# Nanobody design against a Balneolaceae DUF11 domain-containing protein

Target: MKHLFFLTVLLLSSAAVVTAQDAAVSSELKAYLITVDENGNENATEVTEVEPGQTIEYRLTYQNNLPEGISDLTPILPIPLEMIYQEGSADPEVSKVSLTQNEQDFQEIPITREVTLQNGEVEEQVVPASEYRRLQWVIPSLQSGESITLSARAKVIEN

Starting nanobody (numbered sequentially, not by an antibody scheme): QVQLQESGGGLVAAGGSLRLSCAASGNIPSFNEMGWYRQAPGKERELVASITEFGLAFYADSVKGRFTISRDNAKNTVYLAMASLKPEDTAVYYCAAEADDGDGEGPPDPRGFNYWGQGTQVTVSS

Predicted complex (target, then binder):
């Protein structure tokens, strides 16, 4: 019984998850390589290293270890420097994102900014997903003992 | 202020192994990514390997299969295990880290490392 917490040491070496034993809310992040077989079916294989051009699906699992429910759980997924978020891939849909220049400022998507054109006119342009650095969800509630898994995909930047 | 300090460099024969360590100290932010760059004489600094807070690793083609990056988040330390070393691996190796608020030393880069160590020399003799 006192060795139940060593299960997490066998997987991805998510030290933050291991150090959070007995935490009120525990979390686990895993990365999966997405490939398509000859029949067009996707396959997911857990990985710890990646190569340019690969599509990676992150799976983030939260568990409520409290005796009561929690509300407005706000998971955050950082996008690695070497990757670009695949827009529309989040499940559930992402609530807010932050950008490379201001990673602590979460904004609802789509994000727009003003660009002054050469002729002096001002245009609103949609900020591309290549600038997203963090994804944020809002989970309205998570009951005692309940788990939820969030997912999103990113592509490793080509050389 | 944050300090990144490399250790474990030195002289080693071709085919040998070394293990580099880099520990962060000071007012340490949450590092999203930590990694290793190297610079050989007359060459530009190049990425060797990097690893996310979640343990996902990236390697340069030239070191894939020979080097292994790992990270201890509780100690804010990143390691580089180098095996099957070649004379071409001779360089100064720099620890690097990336954090949201970019208070580190080095050139600002919206998608780049913004904290840097002082470097440790690795010399591989033929």
């Amino acid at each position: 019984m006192k060795h139940l917490f060593f299960l997490t040491v066998l997987l991805l070496s998510s030290a933050a998850v291991v150090t959070a034993q007995d935490a009120a809310v525990s979390s686990e992040l895993k990365a999966y390589l997405i490939t398509v077989d000859e029949n067009g079916n996707e396959n997911a294989t857990e990985v710890t290293e990646v190569e340019p051009g690969q599509t990676i699906e992150y799976r983030l699992t939260y568990q409520n270890n409290l005796p009561e429910g929690i509300s407005d759980l706000t998971p955050i997924l950082p996008i690695p420097l070497e990757m670009i978020y695949q827009e529309g891939s989040a499940d559930p849909e992402v609530s807010k994102v932050s950008l490379t220049q201001n990673e602590q400022d979460f904004q609802e998507i789509p994000i727009t900014r003003e660009v002054t054109l050469q002729n002096g006119e001002v245009e609103e342009q949609v900020v591309p997903a290549s600038e997203y650095r963090r994804l944020q969800w809002v989970i309205p509630s998570l009951q005692s003992g309940e788990s939820i898994t969030l997912s999103a995909r990113a592509k490793v930047i080509e050389n | 202020q944050v300090q990144l300090q490399e250790s474990g460099g030195g002289l080693v024969a071709a085919g040998g192994s070394l293990r580099l360590s880099c520990a962060a100290s000071g007012n340490i932010p949450s590092f999203n990514e930590m990694g290793w760059y190297r610079q050989a004489p007359g060459k530009e600094r190049e990425l060797v390997a990097s690893i996310t807070e979640f343990g996902l690793a990236f390697y340069a083609d030239s070191v894939k299969g020979r080097f292994t990056i790992s990270r201890d988040n509780a100690k804010n330390t990143v390691y580089l295990a180098m095996a099957s070393l070649k004379p071409e691996d001779t360089a100064v190796y720099y620890c690097a880290a990336e954090a949201d608020d970019g208070d580190g030393e080095g050139p600002p880069d919206p998608r780049g490392f913004n904290y840097w160590g002082q470097g440790t020399q690795v010399t591989v003799s033929s």

All structures and binding outcomes here were computed, and none was measured.

## Trial 1: S50K and D100N

Binder Ser50, in CDR2, hydrogen-bonded to target Glu82. Asp100, in CDR3, formed a salt bridge with target Arg134 and lay against Glu103 and Gln104. The double swap was predicted to hurt badly, and no reliable complex emerged. Lysine may have been too long for the serine's place, and asparagine gave up the charge that paired with Arg134, but the effects could not be separated.

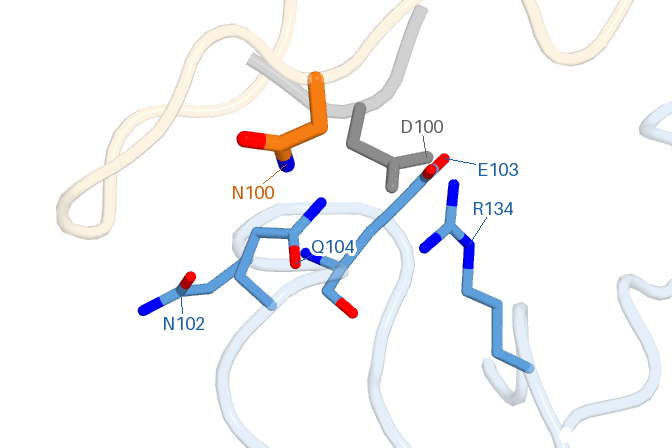
D100N, with the old side chain in gray, the new one in orange, and target Asn102, Glu103, Gln104 and Arg134 in blue. Throughout, dashed lines are the polar contacts of just the one model drawn; the discussion ignores those that don't recur across predictions.

## Trial 2: A57L and F58Y

In CDR2, Ala57 made backbone hydrogen bonds with target Thr48 and Val50, while Phe58 rested on target Val50, Pro80, Glu82, Met83 and Val156. These swaps diminished predicted affinity. Leu57 kept the backbone bonds and added contact with target Glu49. Tyr58 reached target Pro52 and hydrogen-bonded to Asn159, but left Pro80 and Met83. Its hydroxyl may have drawn the ring off that hydrophobic patch, although neither swap was tested alone.

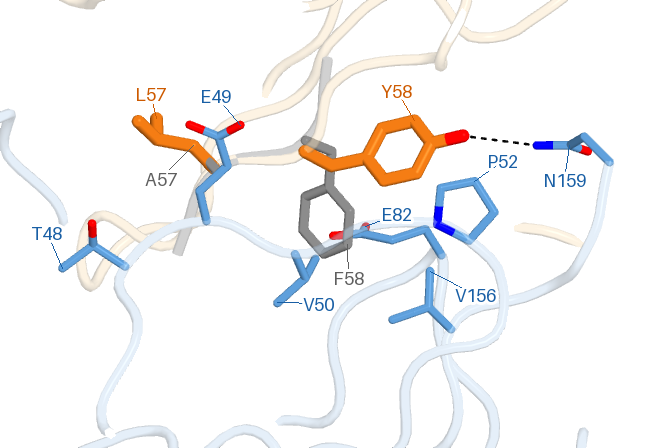
F58Y and A57L beside target Thr48, Glu49, Val50, Pro52, Glu82, Val156 and Asn159.

## Trial 3: E33R

Glu33, in CDR1, lay against target Leu81 and hydrogen-bonded to its backbone, close to the like-charged target Glu82. With E33R, the nanobody was predicted to bind far less readily, and its placement became uncertain. Reversing the charge near Glu82 evidently did not compensate for what was lost. Glutamate can accept a hydrogen bond from a backbone amide, whereas the bulkier arginine side chain is a donor.

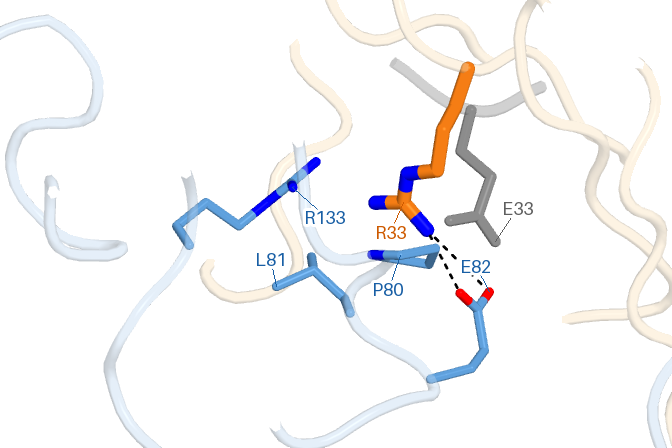
E33R near target Pro80, Leu81, Glu82 and Arg133.

## Trial 4: F54W and R111I

Phe54, in CDR2, touched target Leu29 and Pro78. Arg111, in CDR3, hydrogen-bonded to the backbone of target Leu81, Met83 and Ser130, near the positive Arg133. Modelled recognition of the target was about equal to that of the current lead, still the starting nanobody, so the swaps were dropped. The pose shifted, with Trp54 adding target Pro80 and Ile111 settling against Leu81. New hydrophobic packing may have offset the lost hydrogen bonds.

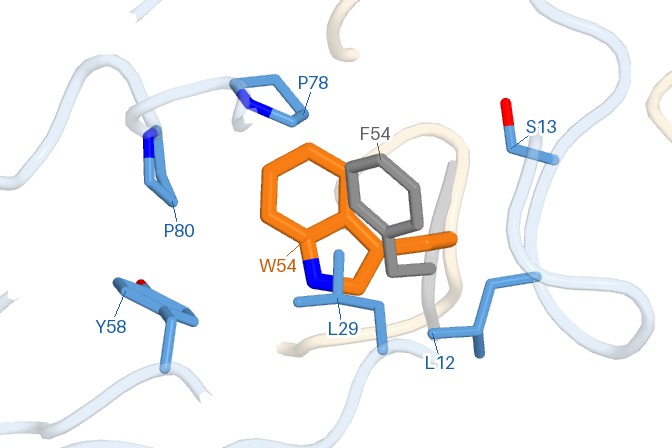
F54W among target residues including Leu29, Tyr58, Pro78 and Pro80.

## Trial 5: E53I and G112E

Glu53, in CDR2, had no lasting contact with the target, and Gly112, in CDR3, only grazed target Leu81. The change was predicted to help, and this variant became the current lead.

Ile53 also stayed clear of the target, while Glu112 brushed Leu81 and Gln101. Binder Asp100 moved from target Glu103 toward Gln101 and Asn102, and binder Asn32 lost its hydrogen bond to target Arg134. Relief of the repulsion between Asp100 and Glu103 may have contributed, but the swapped residues' own contacts explained little.

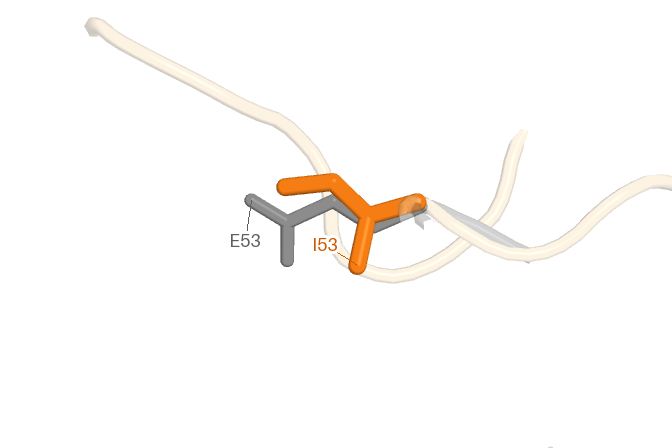
E53I, with no target residue near enough to be drawn.

## Trial 6: E98Q

Glu98, in CDR3, sat against target Leu81 and Gln101. E98Q lowered the computed affinity. Gln98 kept Leu81 but lost Gln101. Because the two side chains are nearly the same size, the negative charge probably mattered, in a region that includes target Arg133 and Arg134.

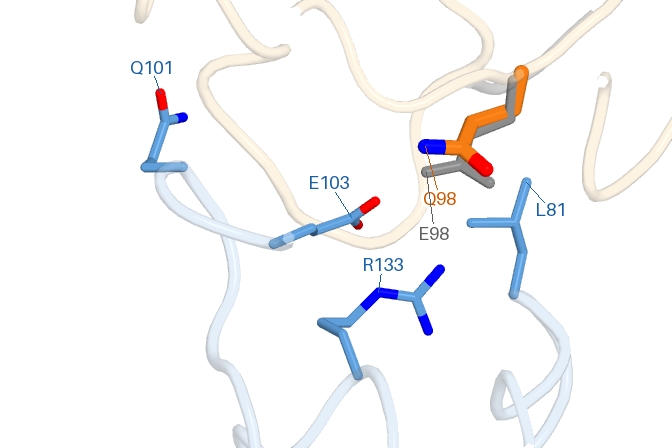
E98Q near target Leu81, Gln101, Glu103 and Arg133.

## Trial 7: L56M and F58M

Leu56, in CDR2, nestled among target Ala31, Val47, Thr48, Glu49, Val50 and Tyr58. Binder Phe58 covered the neighboring patch around target Val50, Pro80 and Met83. Carrying both methionines, the nanobody was expected to bind much less readily, and no dependable pose was found. Methionine is hydrophobic but flexible, which suggested that a branched or flat shape mattered at one or both positions.

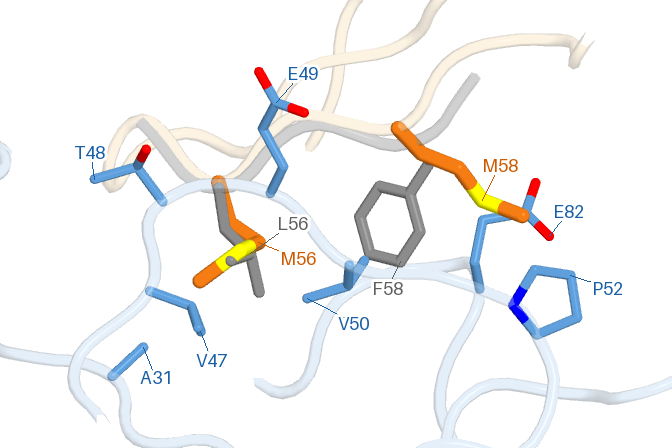
L56M and F58M beside target Ala31, Val47, Thr48, Glu49, Val50, Pro52 and Glu82.

## Trial 8: G104F

Gly104, in CDR3, made no consistent contact with the target. In the G104F variant, predicted recognition matched that of the current lead, and the swap was not kept. The ring only skimmed target Asn102, apparently finding no pocket to fill. Small gains elsewhere, including a salt bridge from binder Asp100 to target Arg134, brought no net benefit.

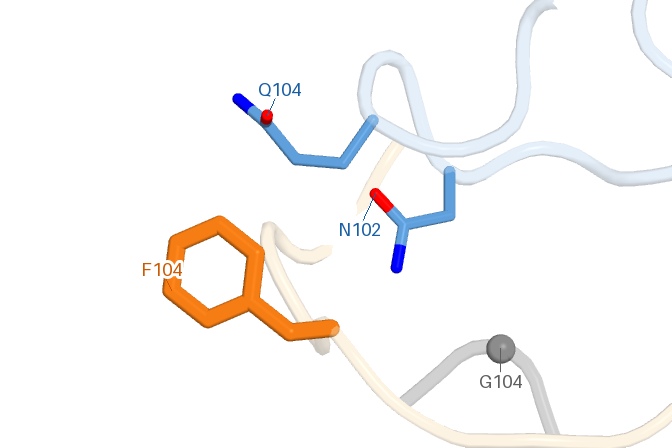
G104F near target Asn102 and Gln104, with the old binder overlaid on the new pose.

## Trial 9: G102P

Gly102, also in CDR3, lightly touched target Asn102. The G102P change helped in the prediction and was carried forward.

Pro102 itself had no steady partner. However, binder Glu98 gained a salt bridge with target Arg134, and binder Asn32 met target Pro78. Proline restricts the backbone, so it may have held the loop in a more useful shape. Binder Asp100 left target Gln101 and Asn102 and returned toward Glu103, so that repulsion was evidently tolerable.

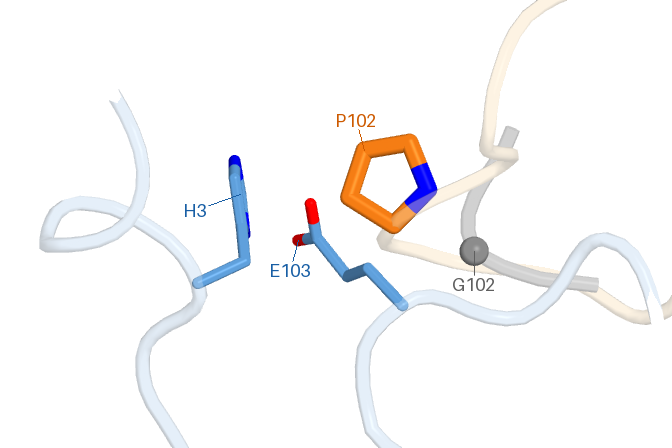
G102P near target His3 and Glu103, with the old binder overlaid on the new pose.

## Trial 10: S50R and F113I

Ser50 still hydrogen-bonded to target Glu82, and Phe113, in CDR3, leaned on target Leu81. The pair sharply reduced predicted affinity and left no trustworthy pose. Arginine could in principle pair with Glu82, but it may have lacked room where serine already reached. A contribution from F113I could not be excluded.

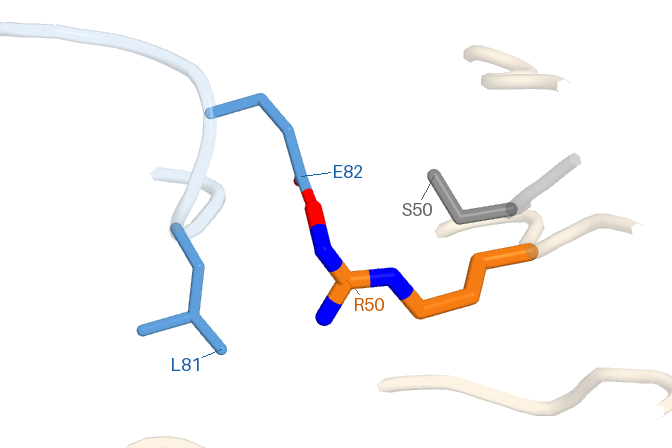
S50R beside target Leu81 and Glu82.

## Trial 11: S50R and G55K

Here the swap at Ser50, the partner of target Glu82, came with one at CDR2 Gly55, which barely reached target Thr48. The nanobody was predicted to bind far less readily, again without a credible complex. Every variant with a long, positive residue at position 50 had behaved this way. That pointed to crowding, although each also carried another swap.

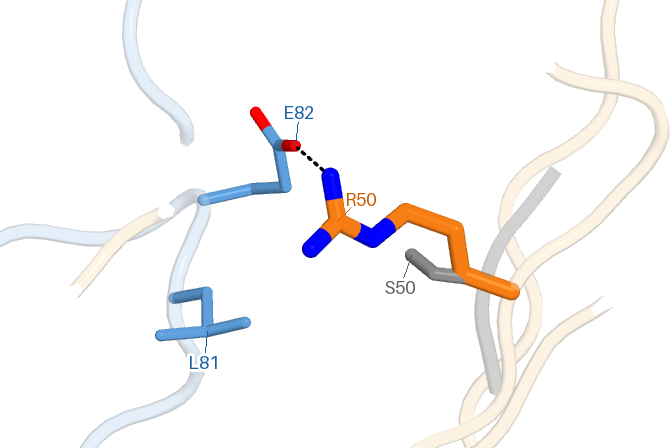
S50R next to target Leu81 and Glu82.

## Trial 12: I53S and N114W

Ile53 had no regular target contact, whereas Asn114, in CDR3, packed against target Gln101 and hydrogen-bonded to it. Computed recognition was much poorer than in the current lead. Ser53 only brushed target Ser13 and Ser14. Trp114 turned to target Leu81, and binder Glu112 lost a backbone hydrogen bond to Gln101. The large ring may have disturbed how CDR3 sat, though losing Ile53 could also have mattered.

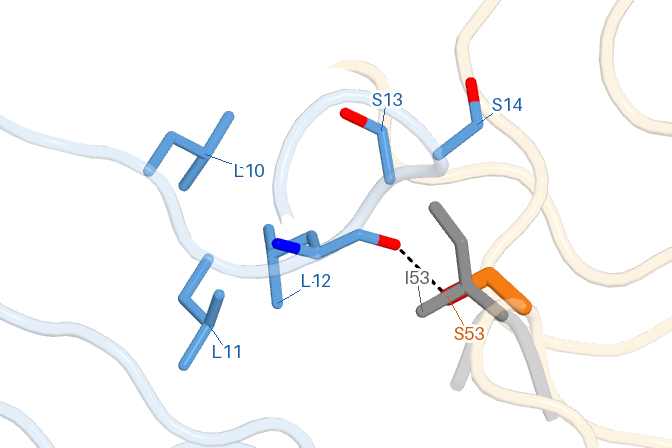
I53S near target Leu10, Leu11, Leu12, Ser13 and Ser14.

## Trial 13: L56M and R111L

Leu56 filled the site between target Ala31, Tyr58 and the stretch from Val47 to Val50. Arg111 bonded to the backbone of target Leu81, Met83 and Ser130. The change was predicted to hurt severely, and the pose moved.

Met56 retained only target Ala31, Val50 and Tyr58, while Leu111 lay against Glu82 without the hydrogen bonds. Since Arg111 had been replaced at no net cost in trial 4, and L56M also featured in trial 7, suspicion fell on the methionine. Neither swap was isolated.

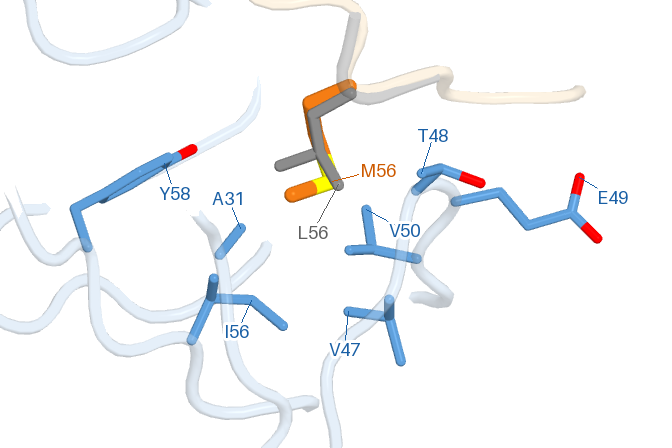
L56M among target Ala31, Val47, Thr48, Glu49, Val50, Ile56 and Tyr58.

## Trial 14: G106P and F113P

In CDR3, Gly106 made glancing contact with target Gln101, and Phe113 rested on target Leu81. These swaps enhanced predicted affinity, and both entered the current lead.

Pro106 had no stable contact, while Pro113 kept Leu81, so that contact did not need an aromatic ring. Binder Glu33 gained target Pro80, and framework Leu47 gained target Glu82. Binder Asn114 let go of Gln101, suggesting that this bond alone did not explain trial 12. A stiffer CDR3 may have seated the nanobody better, though the credit could not be divided between the prolines.

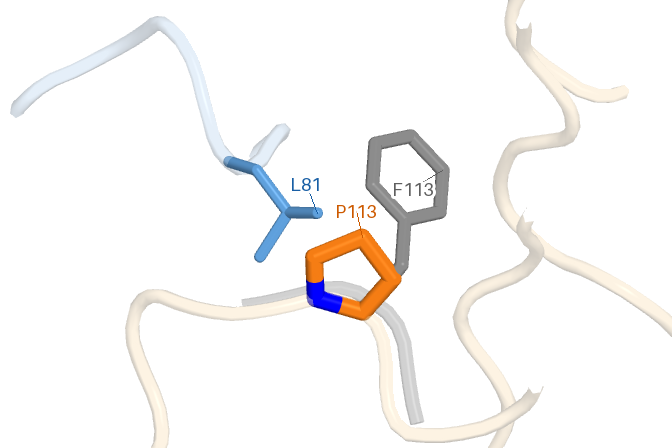
F113P beside target Leu81.

## Trial 15: N32L

Asn32, in CDR1, lay against target Pro78. With N32L, the nanobody was modelled as binding less readily. Leu32 kept Pro78, but neighboring binder Glu33 lost target Pro80. The added hydrophobicity gained no new partner and may have nudged CDR1 out of place.

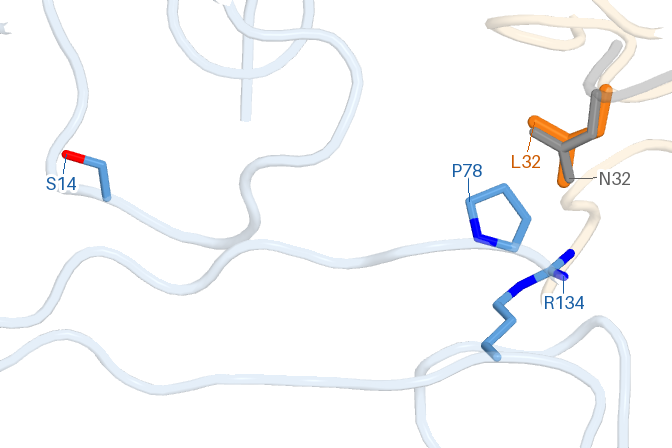
N32L near target Ser14, Pro78 and Arg134.

## Trial 16: S30T and P108S

Neither Ser30 in CDR1 nor Pro108 in CDR3 held on to the target. Predicted recognition was about the same as in the current lead, which was retained. The new residues also made no steady contacts, consistent with positions outside the interface. Pro108 thus appeared dispensable.

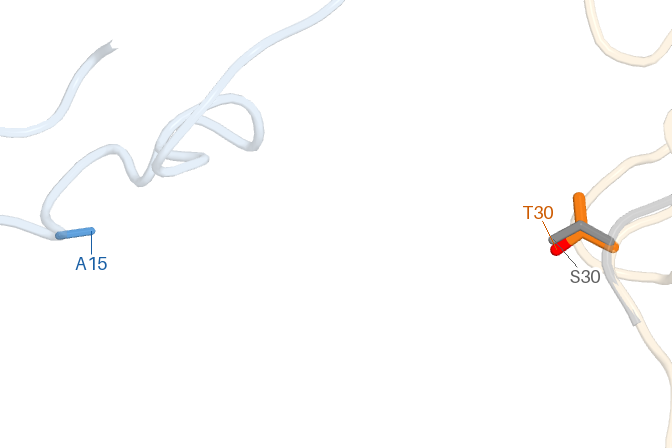
S30T near target Ala15.

## Trial 17: G55S and P113V

Gly55 just reached target Thr48, and Pro113 packed against target Leu81. The change hurt predicted binding. Ser55 touched Thr48 as faintly as before, but Val113 only grazed Leu81, and binder Glu33 lost target Pro80. This partly reversed the gains of trial 14 and suggested that proline suited position 113, although serine may also have strained the CDR2 turn.

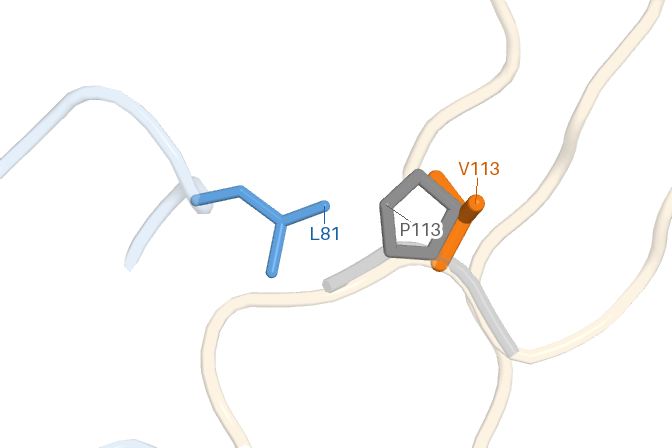
P113V beside target Leu81.

## The overall best design

The best design came from trial 14 and carried E53I, G102P, G106P, G112E and F113P. Its predicted binding was far better than that of the starting nanobody, and its interface was modelled with confidence.

Final sequence: QVQLQESGGGLVAAGGSLRLSCAASGNIPSFNEMGWYRQAPGKERELVASITIFGLAFYADSVKGRFTISRDNAKNTVYLAMASLKPEDTAVYYCAAEADDPDGEPPPDPREPNYWGQGTQVTVSS

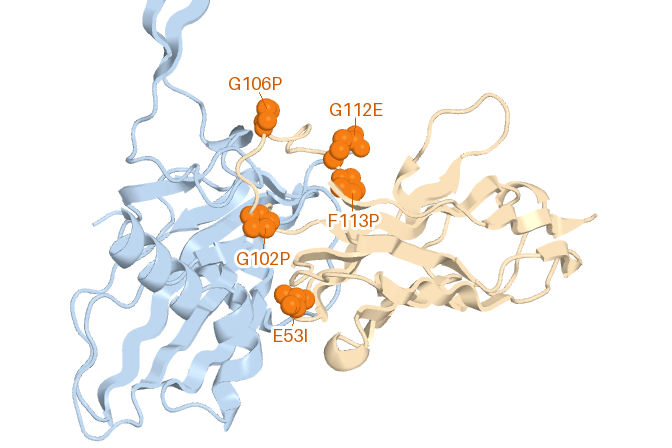
The whole final complex, with the target in pale blue, the binder in pale orange, and side chains that differ from the start as orange spheres.

## What this target wants from a binder

The predictions favored keeping the CDR2 core. Binder Leu56 supplied a branched hydrophobic side chain near target Ala31, Val50 and Tyr58, and binder Phe58 a nonpolar ring over target Val50, Pro80, Met83 and Val156. Between them, Ala57 paired its backbone with target Thr48 and Val50. Binder Phe54 on target Leu29 and the salt bridge from framework Lys64 to target Glu51 flanked this core.

Around target Leu81 and Glu82, the models favored a hydrogen-bond acceptor at binder position 33, a small polar residue at 50, and asparagine over leucine at 32. Acidic binder residues at 98 and 100 paired with target Arg134, with the clearer evidence for Glu98. Binder Arg111 bonded to the target backbone but appeared replaceable in at least one setting.

The predicted gains came from residues with little direct contact, or from proline on Leu81: Ile53 with Glu112, Pro102 alone, and Pro106 with Pro113. Shaping CDR3 therefore looked more productive than enlarging contact residues. The predictions argued against arginine at 33 and neutralizing Glu98. On the weaker evidence of paired swaps, they also disfavored long positive residues at 50, methionine at 56, replacing Phe58, and tryptophan at 114.